# Designing a minibinder for an Amycolatopsis DUF4232 protein

The starting design is a 79-residue minibinder that lays its first strand alongside a strand of its target, a DUF4232 domain-containing protein from Amycolatopsis.

Target sequence: MKGSSIRWQVPAGIALLTAAAVSGPGTAEATTPERVARCSTDSLSVSLGPGEGAAGHFYVPVLFTNDGQAACRIGGHPDVAYFAGADRHQVGDAAARLPEPTPTVVLRTGQTATAWLDQVNVDNYDPVACAPTPVSGLRVYPPGDTVPVLLTEPNARGCARHMDGQYQLTIRAVRR

Starting binder: MSFEEFDEVLKEVIKKMKDKYGYYPSIMTLGEKGDRYLALLKFRNKDDVGYILIKYEDGKLKIYEINKDEFKFLYRKLQ

Predicted complex (target, then binder):
């Protein structure tokens, strides 16, 4: 593969059109957790930690680490689904949210919140009902965000069909 | 190259980075326009964060390590 010796080349065509930033009026600094800004996708390092398999399930922690300069808050369930293709289309049902308390967690720089994902091995399902389909991995929206992160999973398959009362994926709320 | 071939390149890069740094990088954005492809990756190196731009354009595959400011610019532009 080529291109490896080139340090920090930005491709030609950087037209740095600084859009005029609309700065809102300054507000007083927050002194409580409710006034800390929400952790946005671009301030989070999202990754999968070590998982463990049991009885046709694979339980894997989805890790959200604040890699920004300021503390931020995160709470609730991530939106998680299998994805495929360059268009990042969803494959099958998105993760069901486990009903549970959803406290807000404040993350200082370098701190991590965890949401546990339960992935059912699609071979546990009737193949006509599931229609097992190769996927590229997981599309993850941090709680309350509309911008996703993609996490690859080699050799993963999801159920392409909707299955009433069955959940190929279940996601827990984030916690410290 | 097709998207499927580009996806295989992404998997290979991601595996090499996991082997080197201990964590799978995440794909922050993935773009396709015709036969041109682009991916922005974010990875961890202990307590530090790094960024990779992968481009396929004009028949050439290029992989760049970029800094945080370059990442922020590209990430905003590609949203």
């Amino acid at each position: 593969m080529k291109g490896s010796s080139i340090r920090w080349q930005v491709p030609a065509g950087i037209a740095l059109l600084t859009a005029a930033a609309v700065s809102g009026p300054g507000t007083a600094e927050a002194t409580t957790p409710e006034r800390v800004a929400r952790c946005s996708t671009d301030s989070l390092s999202v990754s999968l930690g070590p998982g463990e398999g049991a009885a046709g399930h694979f339980y894997v922690p989805v890790l959200f680490t604040n890699d920004g300069q300021a503390a931020c808050r995160i709470g609730g369930h991530p939106d998680v689904a299998y994805f495929a293709g360059a268009d990042r289309h969803q494959v099958g049902d998105a993760a069901a949210r486990l009903p549970e308390p959803t406290p807000t967690v404040v993350l200082r720089t370098g701190q991590t919140a965890t949401a546990w994902l339960d992935q059912v091995n699609v071979d546990n399902y009737d193949p006509v009902a599931c229609a097992p389909t190769p996927v590229s991995g997981l599309r993850v929206y941090p709680p309350g965000d509309t911008v996703p992160v993609l996490l690859t999973e080699p050799n993963a398959r999801g159920c392409a069909r909707h299955m009433d009362g069955q959940y190929q994926l279940t996601i827990r709320a984030v916690r410290r | 190259m097709s998207f499927e071939e580009f996806d295989e390149v992404l998997k290979e890069v991601i595996k090499k980075m996991k082997d080197k740094y201990g964590y799978y990088p995440s794909i922050m954005t993935l773009g396709e326009k015709g036969d041109r492809y682009l991916a922005l990756l974010k990875f961890r190196n202990k307590d530090d964060v790094g960024y990779i731009l992968i481009k396929y354009e004009d028949g050439k595959l290029k992989i760049y390590e970029i800094n945080k400011d370059e990442f922020k610019f590209l990430y905003r532009k590609l949203q």

Binder I27 makes a backbone-to-backbone hydrogen bond with target L150. On the binder's first helix, F3 rests against target G85 and A86, and I14 against target T152. From its second strand, K42 hydrogen-bonds to the backbone of target D42 and L44 and forms a salt bridge with target D67.

All structures and outcomes here are computed predictions, not measurements. Each mutant is built from the running best and compared with it, and substitutions are always in the binder.

## The binder's sheet and its surroundings

Could N45K boost the binder's affinity for the target?

Result: Yes, it is predicted to boost binding. Neither asparagine nor lysine at this loop position keeps in touch with the target. Elsewhere, binder Y24 gains a backbone hydrogen bond to target S47, and binder S26 settles against target V149, so the benefit may be indirect. N45K is carried forward.

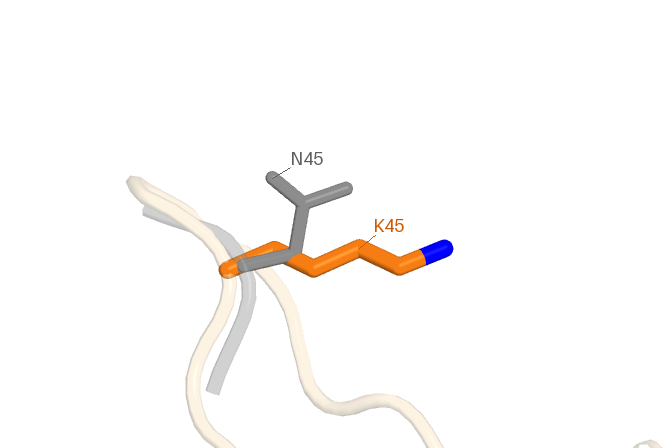
N45K, with the old side chain gray and the new one orange; target residues, otherwise blue, are too distant to appear. Here and below, any dashes link polar atoms that lie close in one sampled model; the discussion ignores those that don't recur across predictions.

Would you expect I27Q with V49K to destabilise the complex?

Result: Yes, the complex is predicted to be greatly destabilised. Binder I27 lay against target L150 at the strand pairing, and V49, on the third strand, against target D67. The mutant cannot be placed reliably and is dropped. Polar side chains may suit these packing roles poorly, though either substitution could be responsible.

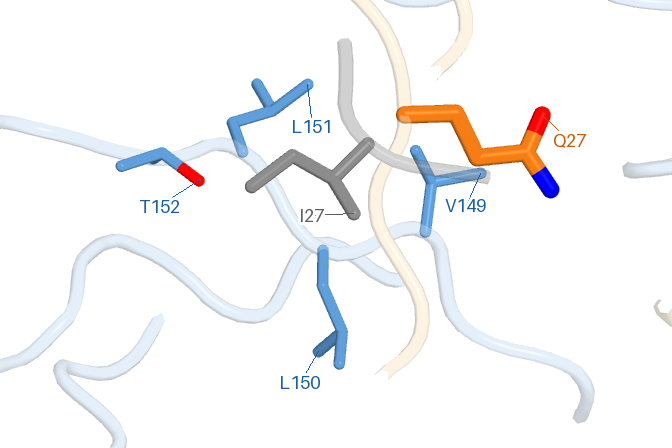
I27Q beside target V149, L150, L151 and T152.

Would the mutant carrying S26E and E32L outcompete the running best?

Result: No, it is predicted to lose heavily. These first-strand positions touched target V149 and A86 respectively, and now no dependable binding arrangement emerges. Glutamate may be too large for the serine's place, but its effect cannot be separated from that of E32L.

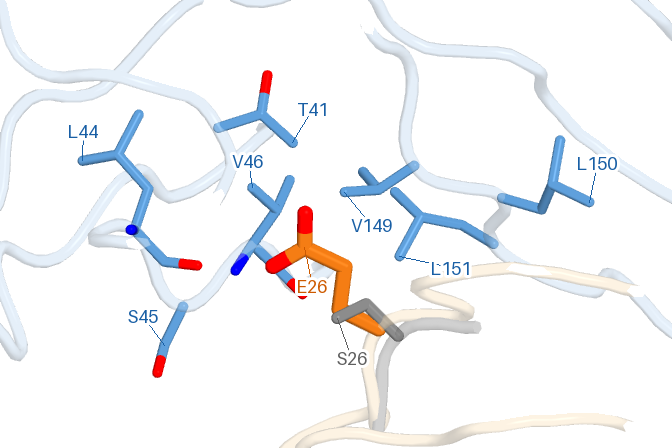
S26E, overlaid on the earlier pose, near target L44, S45, V46 and V149.

Do S26Y and F73R improve complementarity at the interface?

Result: No, modelled binding worsens sharply. Binder F73, on the second helix, had no lasting target contact, whereas S26 sat against target V149. Crowding by the tyrosine ring is a reasonable guess, although the mutant's placement is uncertain and F73R could disturb the binder's own fold.

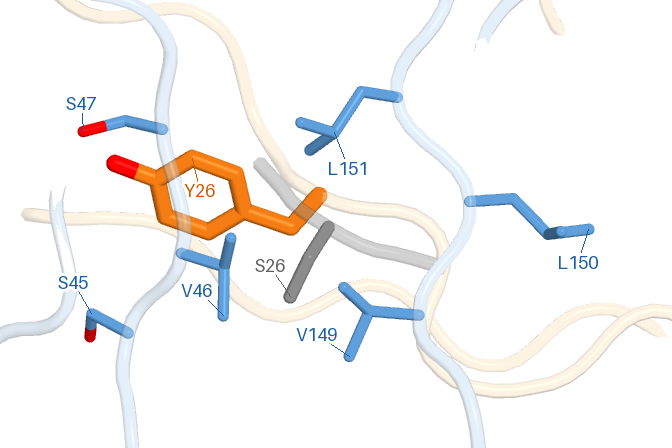
S26Y among target S45, V46, S47 and V149.

Do D7E and K42M make the association less stable?

Result: Yes, the predicted association becomes far less stable. In the running best, D7 on the first helix hydrogen-bonds to target S136, and glutamate retains the group needed for that. Methionine, however, can supply neither the lysine's hydrogen bonds to the target backbone nor its salt bridge with target D67. That makes K42M the likelier cause, though there is no trustworthy pose to confirm it.

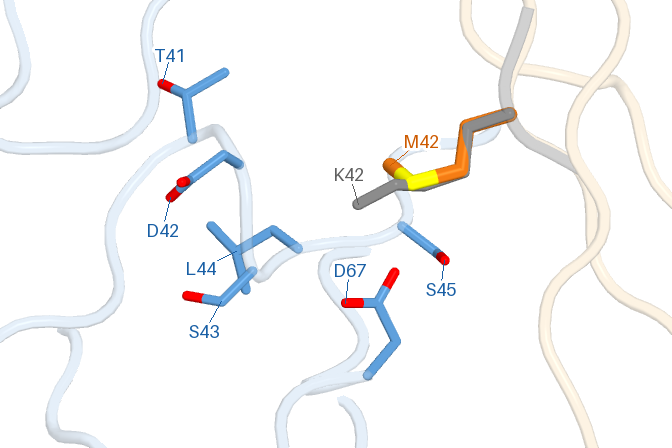
K42M, overlaid on the earlier pose, with target D42, L44, S45 and D67.

Could D7E with M28R give the binder a tighter hold?

Result: Yes, a tighter hold is predicted. On the first strand, R28 keeps the methionine's contact with target V149 and adds hydrogen bonds to the backbone of target T41 and L44. Arginine suits such a site, having a long stem for packing and a tip that donates to carbonyl oxygens. Binder E7 preserves the bond to target S136 and now also presses against it. The binder shifts, and its L30 loses touch with target L150. Both substitutions are kept, with the credit shared.

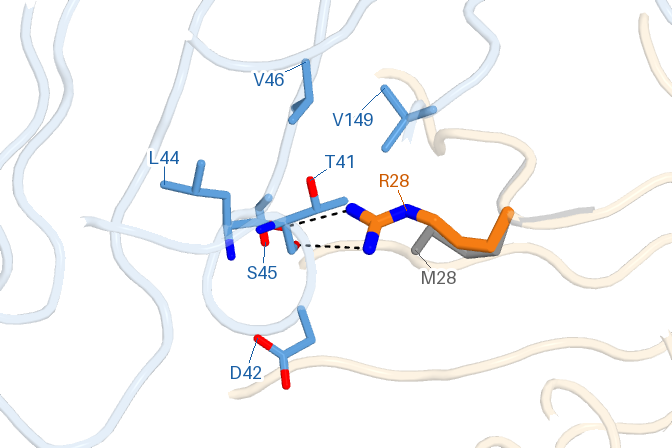
M28R with target T41, L44 and V149, the old binder overlaid on the new pose.

Could V9E and L30R together raise affinity?

Result: No, they are expected to reduce binding severely. Binder V9, on the first helix, had no regular target partner. L30, on the first strand, leaned on target R88 and made a backbone hydrogen bond to it. A second arginine there might be repelled, but the mutant has no reliable docking, and V9E may contribute.

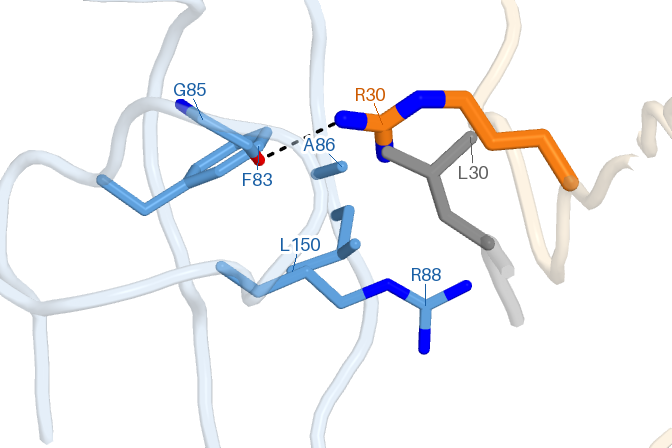
L30R near target F83, A86, R88 and L150.

## The helical face and nearby positions

Would you expect E7Q with Y75F to destabilise the complex?

Result: Yes, the modelled complex is much less stable. Binder Q7 now hydrogen-bonds to the backbone of target S136 and to target T152, and touches target P154. On the second helix, Y75 only grazed target V147, and F75 has no persistent contact. The pose moves: binder E8 and K11 reach target P154, and binder Y23 reaches target T65, but F3 and I14 lose their packing on the target. The new contacts apparently do not make up for the old, and neither substitution is kept.

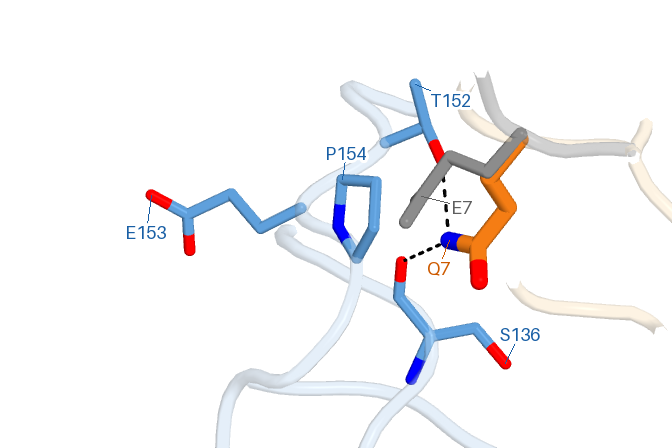
E7Q with target S136, T152 and P154, the old binder overlaid on the new pose.

Would the mutant carrying K11E and I52F outcompete the running best?

Result: No, it is expected to lose by a wide margin. Position 11, on the first helix, trades contact with target T152 for P154, while position 52, on the third strand, has no steady target contact either way. The binder shifts and loses hydrogen bonds from its Y24, R28 and R44 to target S47, T41 and T65 respectively. Either the reversed charge or the added bulk in the sheet could drive this.

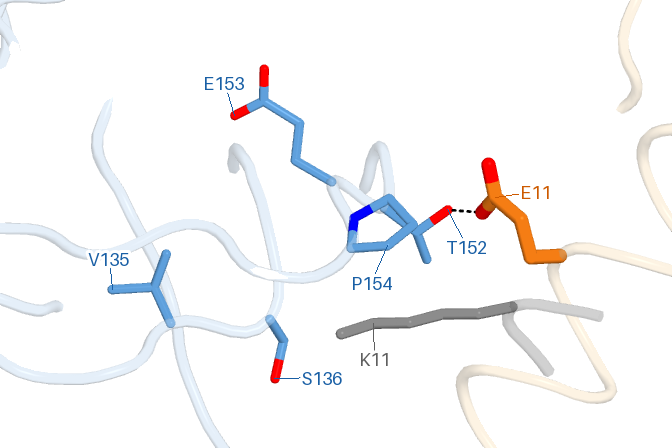
K11E near target S136, T152, E153 and P154.

Do K11F and I14T improve the fit to the target?

Result: Yes, predicted binding improves. Where the lysine touched target T152, F11 covers both T152 and P154, and aromatic rings often stack well on proline. One helical turn along, binder T14 replaces the isoleucine's packing on target T152 with a hydrogen bond. Binder L30 also regains target L150. The pair joins the running best, with their separate contributions unknown.

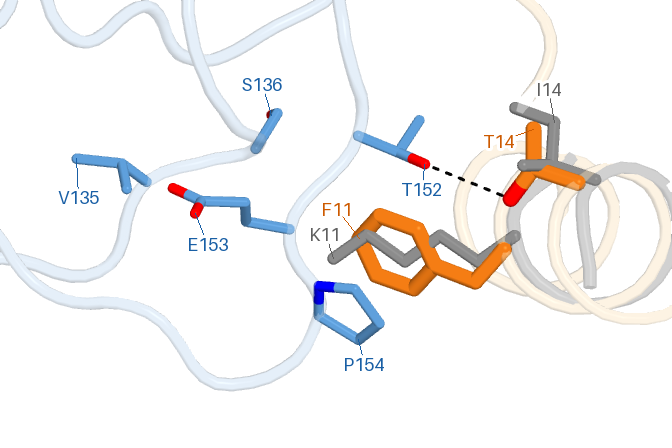
K11F and I14T facing target S136, T152 and P154.

## Across the sheet, loop and first helix

Do Y23I and R44E make the association less stable?

Result: Yes, it is computed to be far less stable. Binder Y23, in the loop before the first strand, rested on target S47 and L63. Binder R44, on the second strand, lay across target S45 and T65 and hydrogen-bonded to T65. No convincing pose remains, perhaps because the shorter replacements cannot cover this patch of target sheet.

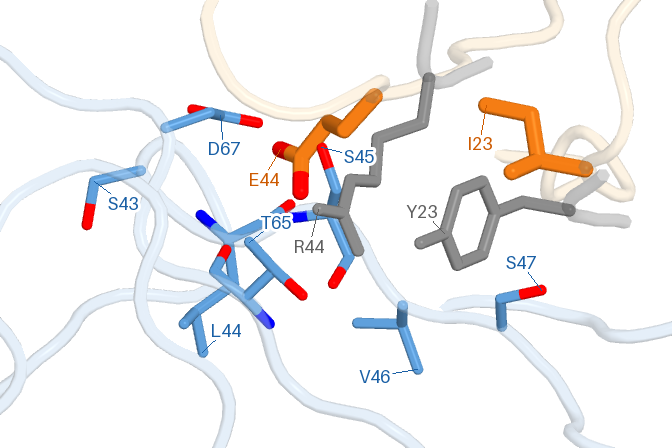
R44E and Y23I, overlaid on the earlier pose, with target S45, S47, T65 and D67.

Could R28Q with R44I tighten the binder's hold?

Result: No, the predicted hold is looser. Binder Q28 loses the arginine's bonds to the backbone of target T41 and L44 and merely brushes target P148 and V149. Binder I44 still sits on target S45 and T65, but its side chain cannot hydrogen-bond. Lost polar contacts plausibly explain the decline, and both arginines stay.

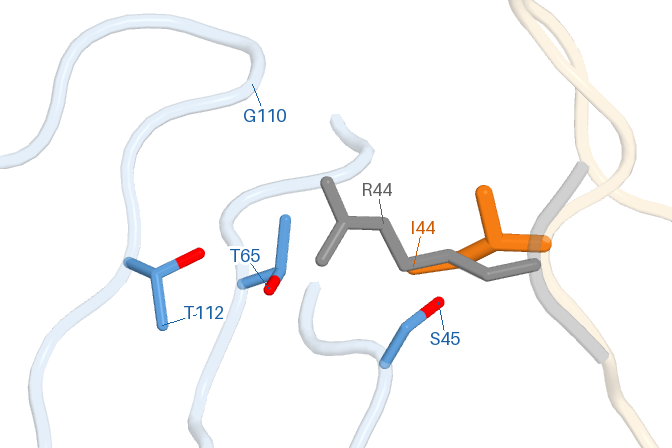
R44I beside target S45, T65, G110 and T112.

Could F3M and F11M boost affinity for the target?

Result: No, predicted binding falls steeply. On the first helix, M3 keeps target A86 but loses G85, and M11 touches target S136 and T152 but leaves P154. Binder Y24, L30 and E32 also lose contacts with target S47, L150 and A86 respectively. Methionine is hydrophobic too, which suggests that a broad, rigid ring matters at one or both positions.

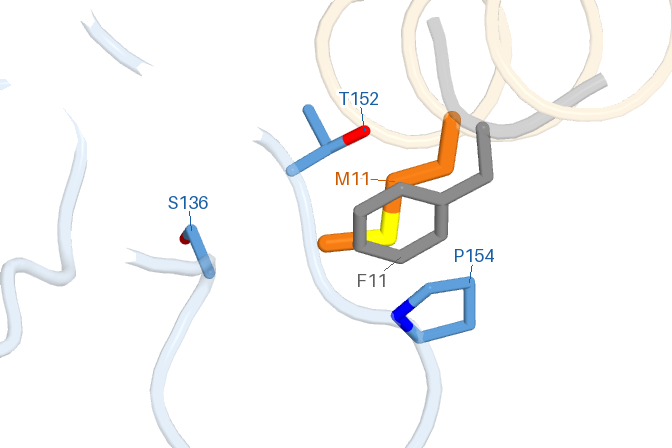
F11M with target S136, T152 and P154.

Would you expect L30K with E32S to destabilise the complex?

Result: Yes, a large loss of stability is predicted. Binder L30 nestled against target R88 and L150, and binder E32 against target A86. How the mutant would sit is unclear. As with L30R, a positive charge beside target R88 may be unwelcome, though shortening position 32 could also cost packing.

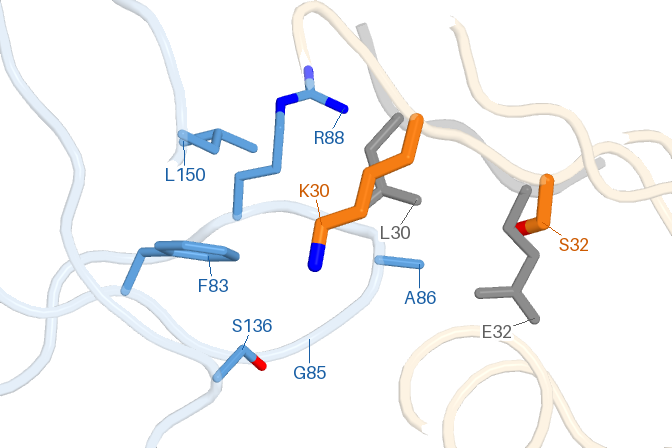
L30K and E32S, overlaid on the earlier pose, near target A86, R88 and L150.

Would the E7L mutant outcompete the running best?

Result: No, it is predicted to lose. Leucine still touches target S136 but gives up the hydrogen bond. Farther away, binder R28 leaves target T41, L44 and V149 for a salt bridge with target D42. As the only substitution, E7L accounts for the decline, which suggests that packing alone is not enough at this helix position.

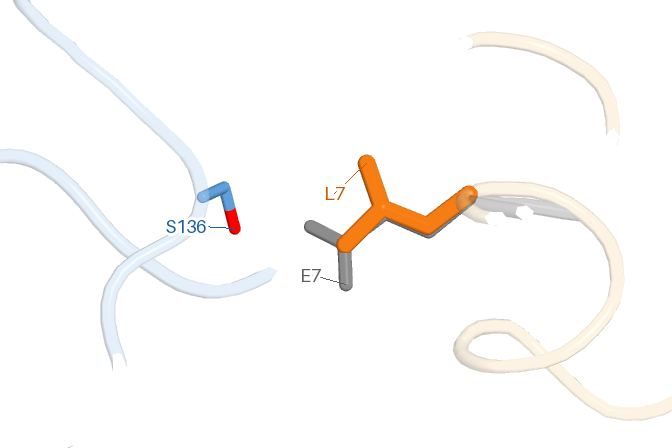
E7L next to target S136.

Do Y24P and S26R improve complementarity with the target?

Result: No, computed binding is much worse. Binder Y24, in the loop, made a backbone hydrogen bond to target S47 and lay against target L48, while binder S26 touched target V149. Proline lacks a backbone NH and restricts loop shape, and arginine may crowd the serine's site. Without a credible pose, both explanations remain guesses, and the mutant is dropped.

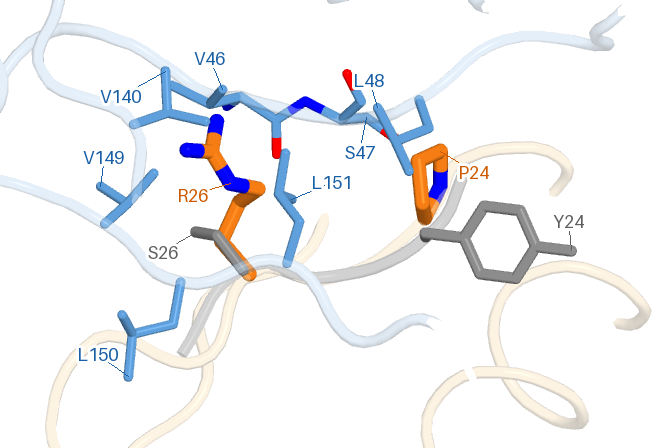
S26R and Y24P, overlaid on the earlier pose, with target S47, L48 and V149.

## What this target wants from a binder

The overall best design carries D7E, K11F, I14T, M28R and N45K. It is predicted to bind far better than the start, with a confidently modelled interface.

Final binder: MSFEEFEEVLFEVTKKMKDKYGYYPSIRTLGEKGDRYLALLKFRKKDDVGYILIKYEDGKLKIYEINKDEFKFLYRKLQ

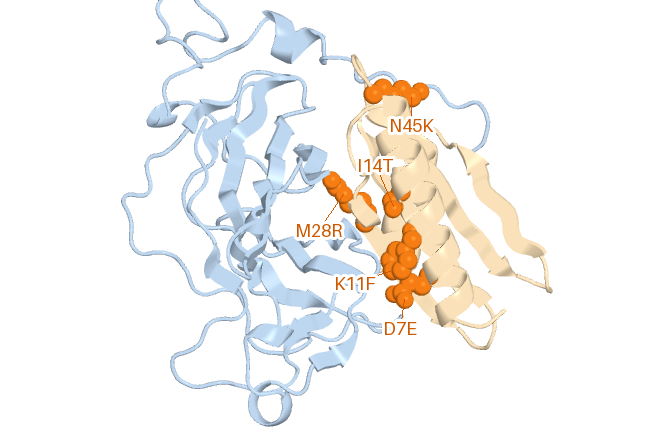
The whole final complex, with the target pale blue, the binder pale orange and side chains that differ from the start as orange spheres.

The predictions favor a binder strand paired with target L150, with hydrophobic side chains at binder positions 27 and 30 and a small one at 26. Beside it, they favor long, positively charged hydrogen-bond donors: binder R28 and K42 for the backbone of target T41, D42 and L44, K42 also for target D67, and R44 for target T65. Binder Y23 and Y24 cover the area around target S47, while binder E32 and V49 rest on target A86 and D67 respectively. Lysine at binder position 45 appears to help indirectly.

On the first helix, the favored pattern is an aromatic ring at 3 for target G85 and A86, another at 11 for target T152 and P154, glutamate at 7 for target S136, and threonine at 14 for target T152.

The predictions argue against enlarging binder position 26, putting positive charge at 30, making 27 polar or placing proline at 24. They also disfavor replacing the rings at 3, 11 and 23, the donors at 28, 42 and 44, or the acid at 7. Most of these lessons come from paired substitutions, so they are firmer for the combinations than for any single residue.